# Designing a minibinder against 6-carboxy-5,6,7,8-tetrahydropterin synthase

How does a small helical protein grip a surface where greasy and polar groups lie side by side? Burying nonpolar side chains is favorable, but taking water away from a charge or an amide is costly unless a new partner replaces it. Our site on 6-carboxy-5,6,7,8-tetrahydropterin synthase poses this problem across a helix, strands and loops.

Target sequence: MIECTRRIKFDAGHRVHLHESKCRNAHGHQYIVFIYATAENLDKLGRVIDFSVLKEKFQGWIDDNWDHGFIYYEKDREMKAALDMIEGQKKFALPYNPTAENLAIYLHTVVAVEQMKDTGITISKVEVWETENAFATAS

Starting binder, 69 residues: NKKKKKQEEFAKYLIDRLRELKAQDPDGKNEKVRKKFRSFQLFLEVFLIVLKINNKKLYEKLKEIAKNI

This is the structural model for those sequences.
């Protein structure tokens, strides 16, 4: 098994929804994402995949959907209402709380599958860093 | 640009609403006014996070104004 990695950055706000009577404060982060791609065999040029293709697919998706946006839990109706009052604000409803763990899960199980379906390349792992000291992994 | 102008207008709207609600119930004794004030406080909190990411200049200005409410 041979593996390569691409680093991607974006900025987004998020809020973890605990309970209707208890909510954490909203936050903004500069996120760092590492995308790990694997293959059993290298291509004719000795690559798993062209790093520019990983960037185009994953940075492109993040630029369109998450970067400079606000990621919220789809059932956090209070946050949705607040975001809807802000004209032109990019927002993304996630099917679970937007923790680093769940961002990694979503990128790995939804985005990677969709973006890589025609490539024959497997995304083995996604790391999501909220700070330089803490990260979550989905594999 | 047009997006930044609309953000400035929304900032003014939020501040004006908060000031109006504070004036209606300065002691916080009216439950209906108090609940509405809390709702607009949440709107302002969210908007400040949006501005910190997207319009740093307005963020700094609005944050300072909000301290005086």
């Amino acid at each position: 098994m041979i593996e390569c990695t691409r680093r991607i950055k974006f900025d987004a706000g998020h809020r973890v929804h605990l309970h209707e009577s208890k909510c954490r404060n909203a936050h903004g982060h500069q996120y760092i994402v590492f995308i790990y791609a694997t293959a059993e065999n290298l291509d004719k040029l000795g690559r798993v995949i062209d790093f520019s293709v990983l960037k185009e697919k994953f940075q492109g998706w993040i630029d369109d959907n998450w970067d400079h946006g606000f990621i919220y839990y789809e059932k956090d109706r209070e946050m949705k209402a607040a975001l809807d009052m802000i004209e032109g604000q990019k927002k993304f409803a996630l099917p679970y709380n937007p923790t680093a763990e769940n961002l990694a899960i979503y990128l790995h199980t939804v985005v990677a599958v969709e973006q890589m379906k025609d490539t024959g390349i497997t995304i083995s792992k996604v790391e999501v860093w909220e700070t330089e000291n803490a990260f979550a992994t989905a594999s | 640009n047009k997006k930044k102008k609309k953000q400035e207008e929304f900032a003014k709207y939020l501040i004006d609403r908060l000031r109006e609600l504070k004036a209606q119930d300065p002691d916080g004794k009216n439950e209906k006014v108090r609940k509405k004030f809390r709702s607009f406080q949440l709107f302002l909190e969210v908007f400040l996070i949006v501005l910190k990411i997207n319009n740093k200049k307005l963020y700094e200005k609005l944050k300072e104004i909000a301290k005086n409410i």

All structures and outcomes here are computed predictions, and none is a measurement. Each variant makes one or two swaps in the working design, meaning the best binder so far.

## 1. V50N and N54Q

If the binder takes on V50N and N54Q, its predicted hold on the target weakens. Both sit in binder helix 2: one swap makes a nonpolar side chain polar, and the other lengthens an amide. Neither design can be placed reliably on the target, so contacts offer no explanation. We keep the starting design.

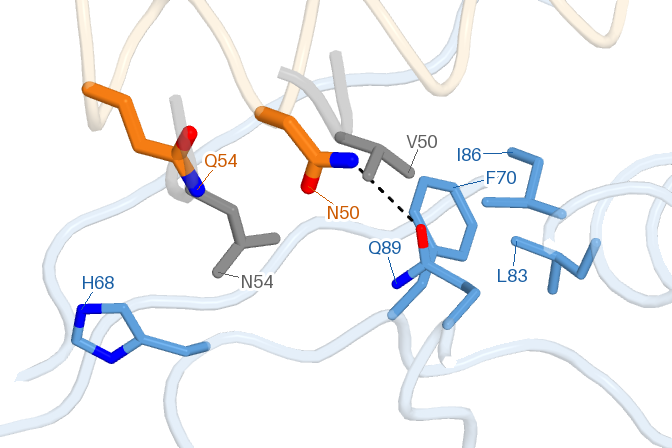
V50N and N54Q with target H68, F70, L83, I86 and Q89, showing old side chains in gray, new ones in orange and target residues in blue. Dashes in these pictures mark polar contacts in a single prediction; the text follows the consensus of the predictions, so the two can differ.

## 2. K3F and Y13V

The variant with K3F and Y13V is predicted to bind more loosely than the working design. Binder helix 1 trades a charge for a ring at one position and a ring for a small branched group at another. With the binding geometry still uncertain, we cannot trace the cause. Both swaps are dropped.

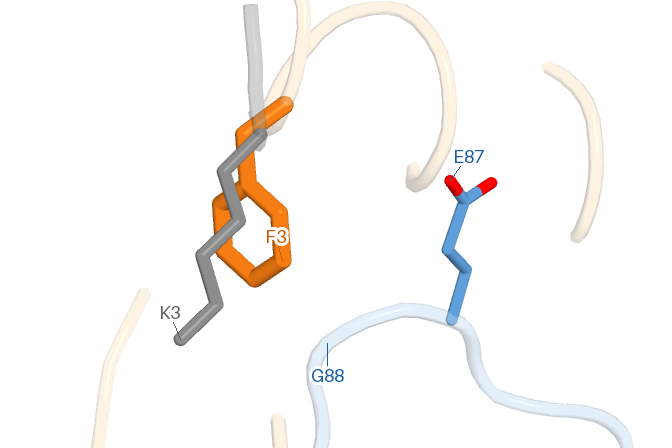
K3F with target E87 and G88.

## 3. I49V

Set against the working design, I49V is predicted to bind better. The binder now has a credible placement, with V49 in helix 2 resting against target A26, H27 and F70. Valine is one carbon smaller than isoleucine and may fit this spot more easily, although we have no dependable earlier contacts to compare. I49V is carried forward.

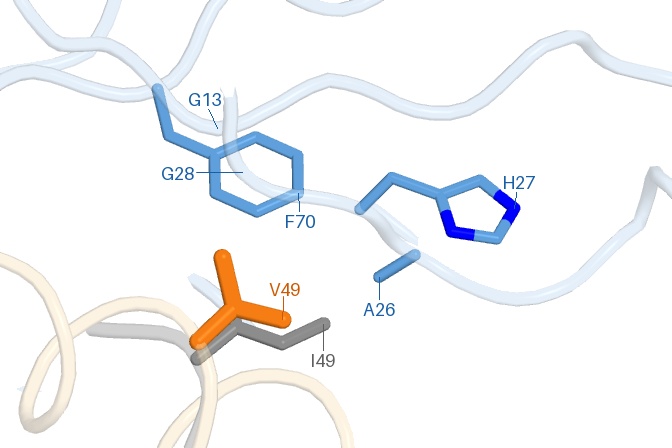
I49V with target G13, A26, H27, G28 and F70.

## 4. K6S and V49I

The K6S and V49I variant is a weaker predicted binder than the working design. In helix 1, binder K6 lies against target E87 and forms a salt bridge with it, whereas the short, neutral serine hardly reaches it. Binder I49 keeps valine's partners. Elsewhere, binder L42 leaves target A82 and binder E45 loses its packing and backbone hydrogen bond with target A26, while binder Y13 gains target M85.

The lost charge pair and the extra bulk may both contribute, but we cannot separate them here. K6 and V49 stay.

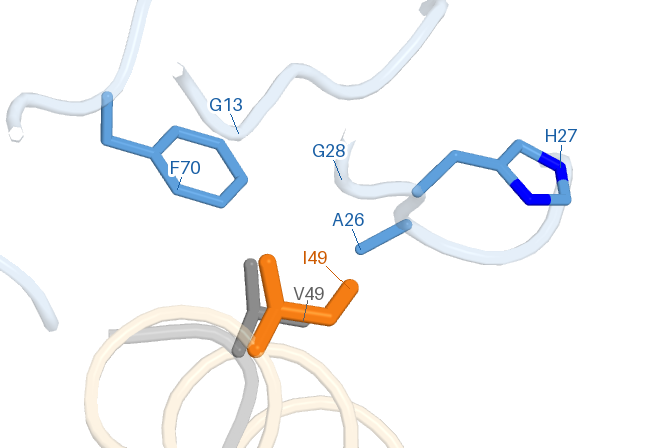
V49I with target G13, A26, H27, G28 and F70.

## 5. E45Q

Bearing E45Q, the binder is expected to bind about as strongly as before. Binder E45, in helix 2, lies against target loop residues N25 and A26 and hydrogen-bonds to the A26 backbone. Glutamine keeps that bond and adds one to N25, but gives up packing against A26. The gain and loss may offset each other. We retain E45.

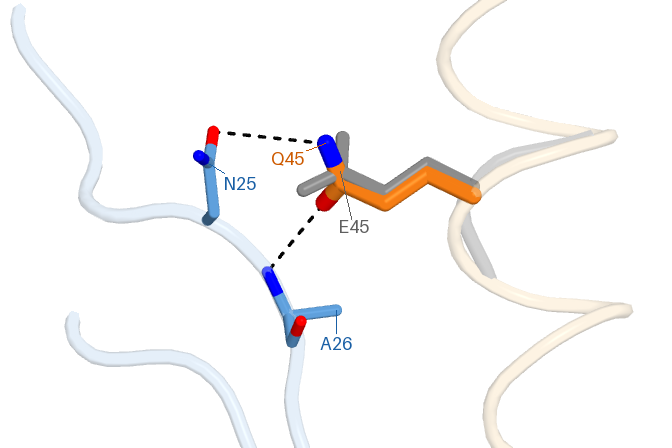
E45Q with target N25 and A26.

## 6. R38E and L42F

The predicted consequence of R38E and L42F is stronger binding. Both lie in binder helix 2, where position 38 has no lasting target contact with either charge. Binder L42 meets target E78 and A82, and the larger phenylalanine also reaches target R15 and M79. Meanwhile, binder N54 settles against target H68, hydrogen-bonding to its backbone and to target Q89, and binder E45 loses its grip on target N25 and A26.

The ring's wider coverage is a plausible cause, but the charge reversal could also matter. Both swaps join the working design.

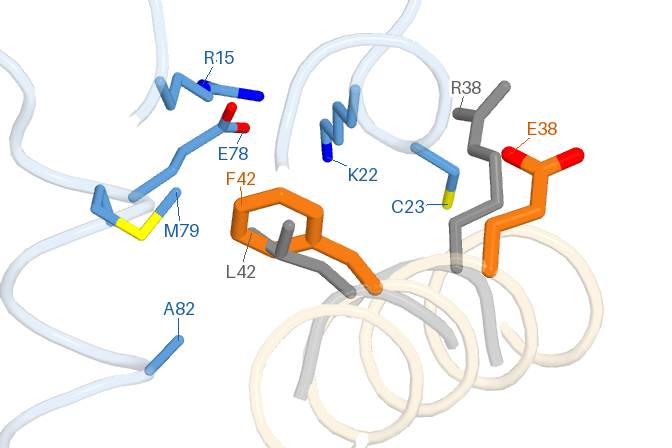
L42F and R38E with target R15, K22, C23, E78, M79 and A82.

## 7. K3T and S39Y

If the binder takes on K3T and S39Y, its modelled binding stays much the same. Binder K3 only grazes target G88, and threonine loses even that. In helix 2, binder S39 has no regular partner, and tyrosine merely brushes target A81. One marginal contact replaces another, and neither swap is kept.

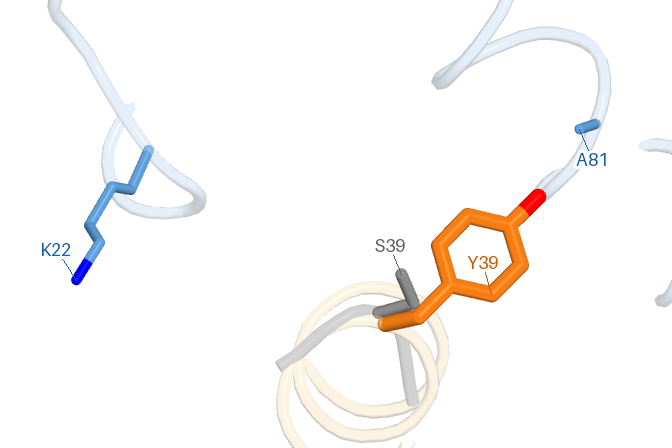
S39Y with target K22 and A81.

## 8. S39L

S39L is predicted to bind more tightly than the working design. Neither side chain touches the target consistently, so contacts do not explain the gain. Leucine favors a helix more than serine or tyrosine does and might steady binder helix 2, but that is an inference. We adopt S39L.

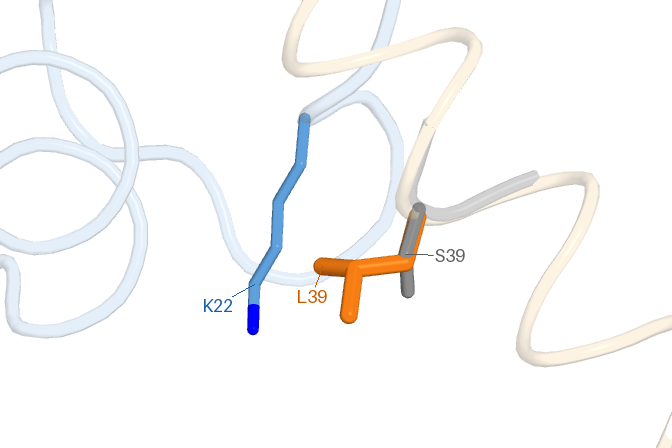
S39L with target K22.

## 9. Y13L

Compared with the working design, Y13L is about equivalent in predicted binding. Binder Y13 leans on target M85 from helix 1, and leucine does not maintain that contact. This suggests that the contact adds little, perhaps because other binder residues also cover M85. Y13 stays.

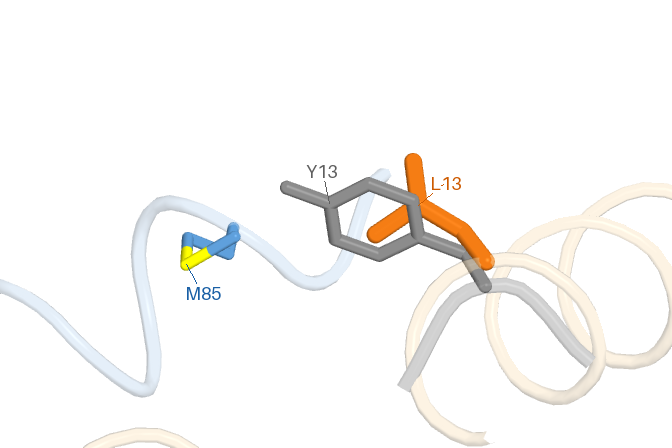
Y13L with target M85.

## 10. F10L and F43Y

The F10L and F43Y variant is a stronger predicted binder than the working design. Binder position 10, in helix 1, still meets target M85 and I86, and position 43, in helix 2, still meets target A82 and M85. Unchanged partners leave the gain unexplained. Leucine might fit more comfortably, or tyrosine's hydroxyl might suit a partly exposed edge, but neither swap is tested alone. Both are carried forward.

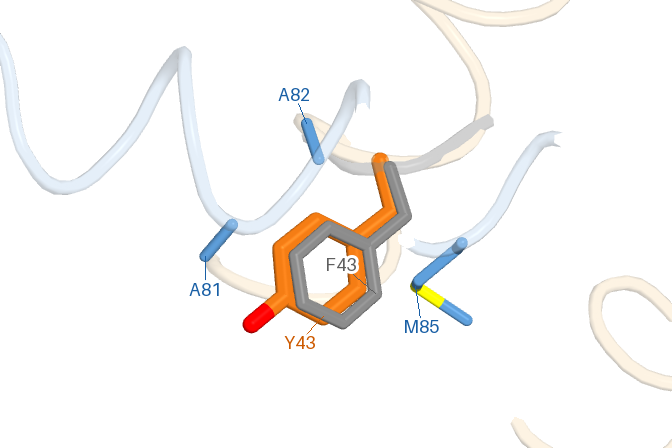
F43Y with target A81, A82 and M85.

## 11. I53M and N68K

Bearing I53M and N68K, the binder shows little change in computed binding strength. Binder I53, in helix 2, sits against target A12 and H68, and the longer methionine also reaches target D11. Binder position 68, in helix 3, has no persistent target contact either way. We keep neither swap.

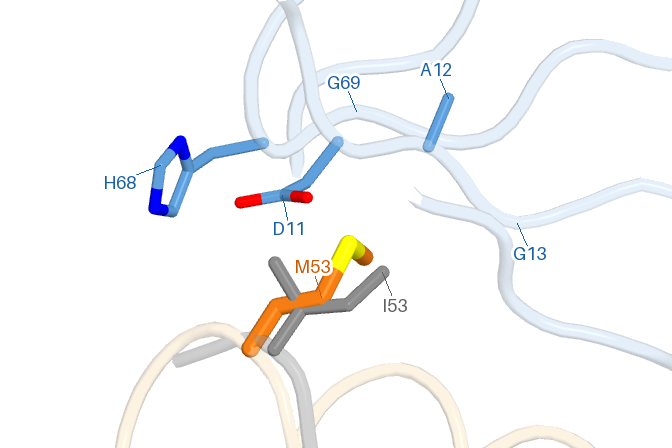
I53M with target D11, A12, G13, H68 and G69.

## 12. I53M

The predicted consequence of I53M alone is largely preserved binding. Methionine again adds target D11 to A12 and H68. A nonpolar side chain probably gains little by touching an aspartate, and the matching outcomes suggest that N68K was hiding no benefit. I53 remains.

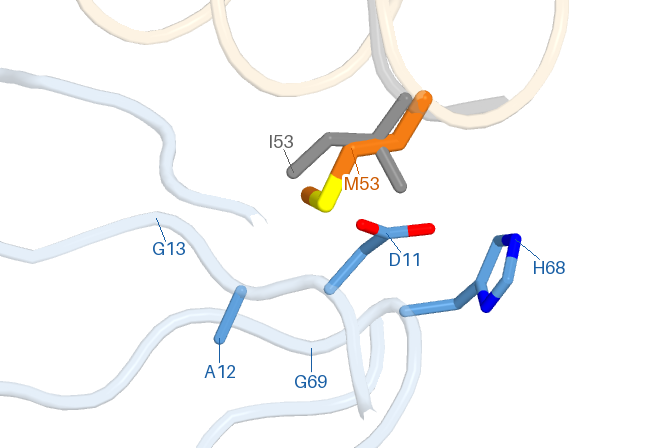
I53M with target D11, A12, G13, H68 and G69.

## 13. K6R and E45Q

If the binder takes on K6R and E45Q, its engagement is expected to stay about level. Arginine reproduces lysine's packing and salt bridge with target E87. Binder E45 now only skims target R24, N25 and A26, while glutamine rests against the latter two and hydrogen-bonds to N25 and the A26 backbone. These bonds may simply replace bonds to water. Neither swap is adopted.

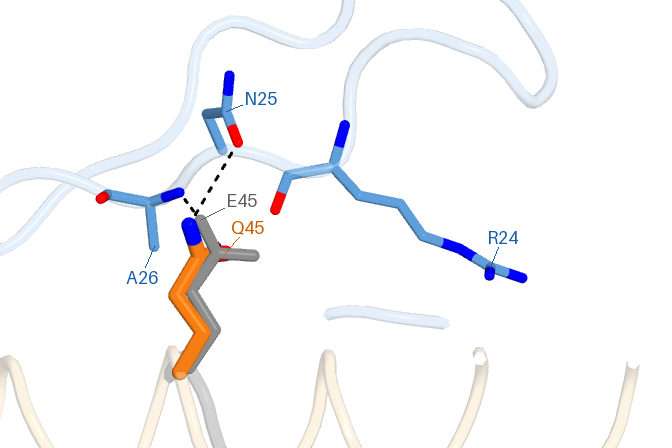
E45Q with target R24, N25 and A26.

## 14. F40W

F40W is hard to distinguish from the working design in predicted binding. Binder F40, in helix 2, has no sustained target contact, whereas the larger tryptophan reaches target M85. As at position 13, extra coverage of this methionine appears to be worth little. We retain F40.

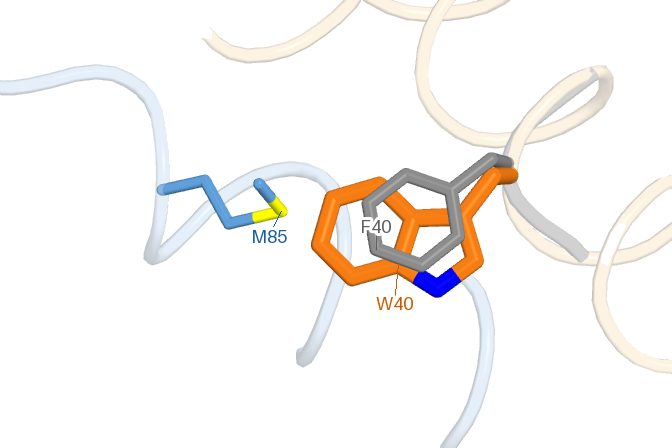
F40W with target M85.

## 15. K6R

Against the working design, K6R alone is predicted to be roughly equivalent. Both side chains lie against target E87 and pair with its charge, so either cation seems to serve. Binder V46 also loses contact with target F70, at no evident net cost. K6 stays.

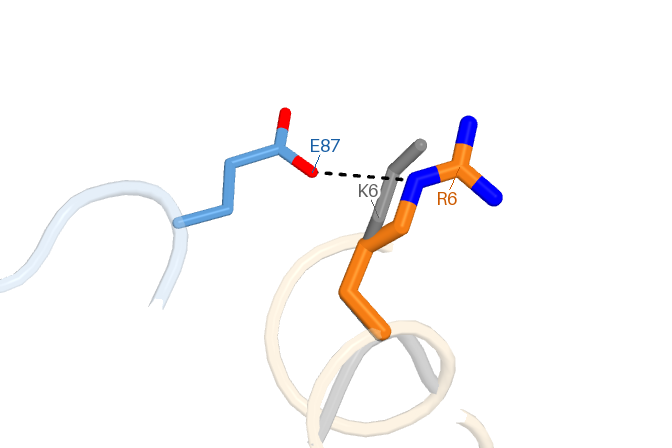
K6R with target E87.

## 16. E45Q and I53M

The E45Q and I53M variant differs little from the working design in modelled binding. Glutamine turns glancing contacts into packing against target N25 and A26, with a hydrogen bond to the A26 backbone. Methionine again adds target D11. Two swaps that looked neutral separately look neutral together, and we take neither.

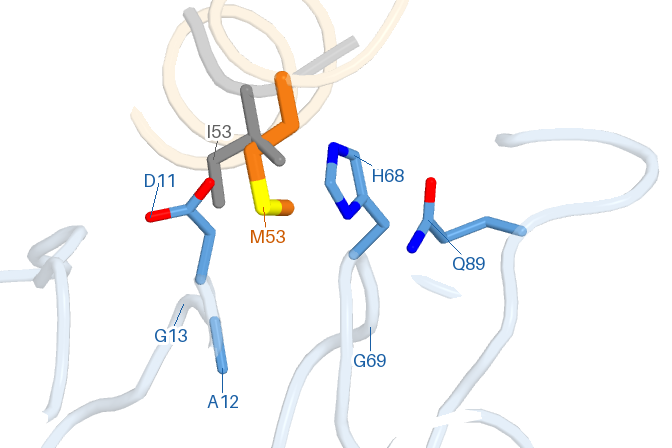
I53M with target D11, A12, G13, H68, G69 and Q89.

## 17. K6R and E9K

Bearing K6R and E9K, the binder has about the same predicted affinity. The salt bridge from binder position 6 to target E87 survives. Position 9, also in helix 1, finds no stable target partner with either charge, which may explain why the reversal is tolerated. The working design is unchanged.

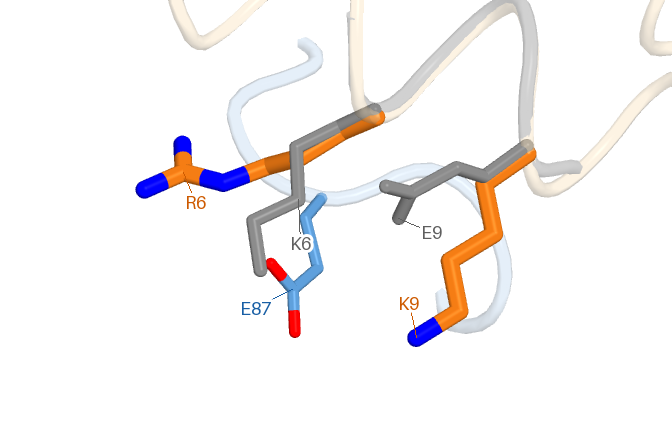
K6R and E9K with target E87.

## What this target wants from a binder

The best design carries F10L, R38E, S39L, L42F, F43Y and I49V. It is predicted to bind far better than the start, with a confidently modelled interface.

Final sequence: NKKKKKQEELAKYLIDRLRELKAQDPDGKNEKVRKKFELFQFYLEVFLVVLKINNKKLYEKLKEIAKNI

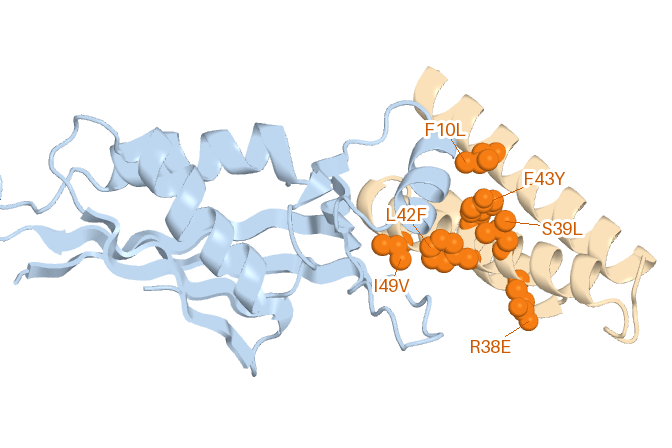
The final complex, with the target in pale blue, the binder in pale orange and side chains that differ from the start as orange spheres.

The predictions favor a mostly nonpolar face on binder helix 2, with side chains sized to their surroundings. A small V49 suits target A26, H27 and F70. Aromatic rings appear to suit the other end, where binder F42 meets target R15, R24, E78 and M79, and binder Y43 meets target A82 and M85, though each arrives with a second swap.

Aliphatic and aromatic neighbors complete the face. Binder V46 contacts target F70, M79, A82 and L83, binder F47 and V50 share target I86, and V50 also meets target Q89. Isoleucine or methionine at binder position 53 covers target A12 and H68. From helix 1, binder L10 covers target M85 and I86, and lysine or arginine at position 6 pairs with target E87. Leucine is favored at position 39 despite lacking a regular contact.

The predictions argue against isoleucine at position 49. They also caution against K6S, V50N with N54Q, and K3F with Y13V, although that evidence comes only from paired swaps. They give no clear reward for extra contact with target D11 or M85, or for added hydrogen bonds to target N25 and A26. What they favor is a well-fitted nonpolar face with a positive charge beside target E87.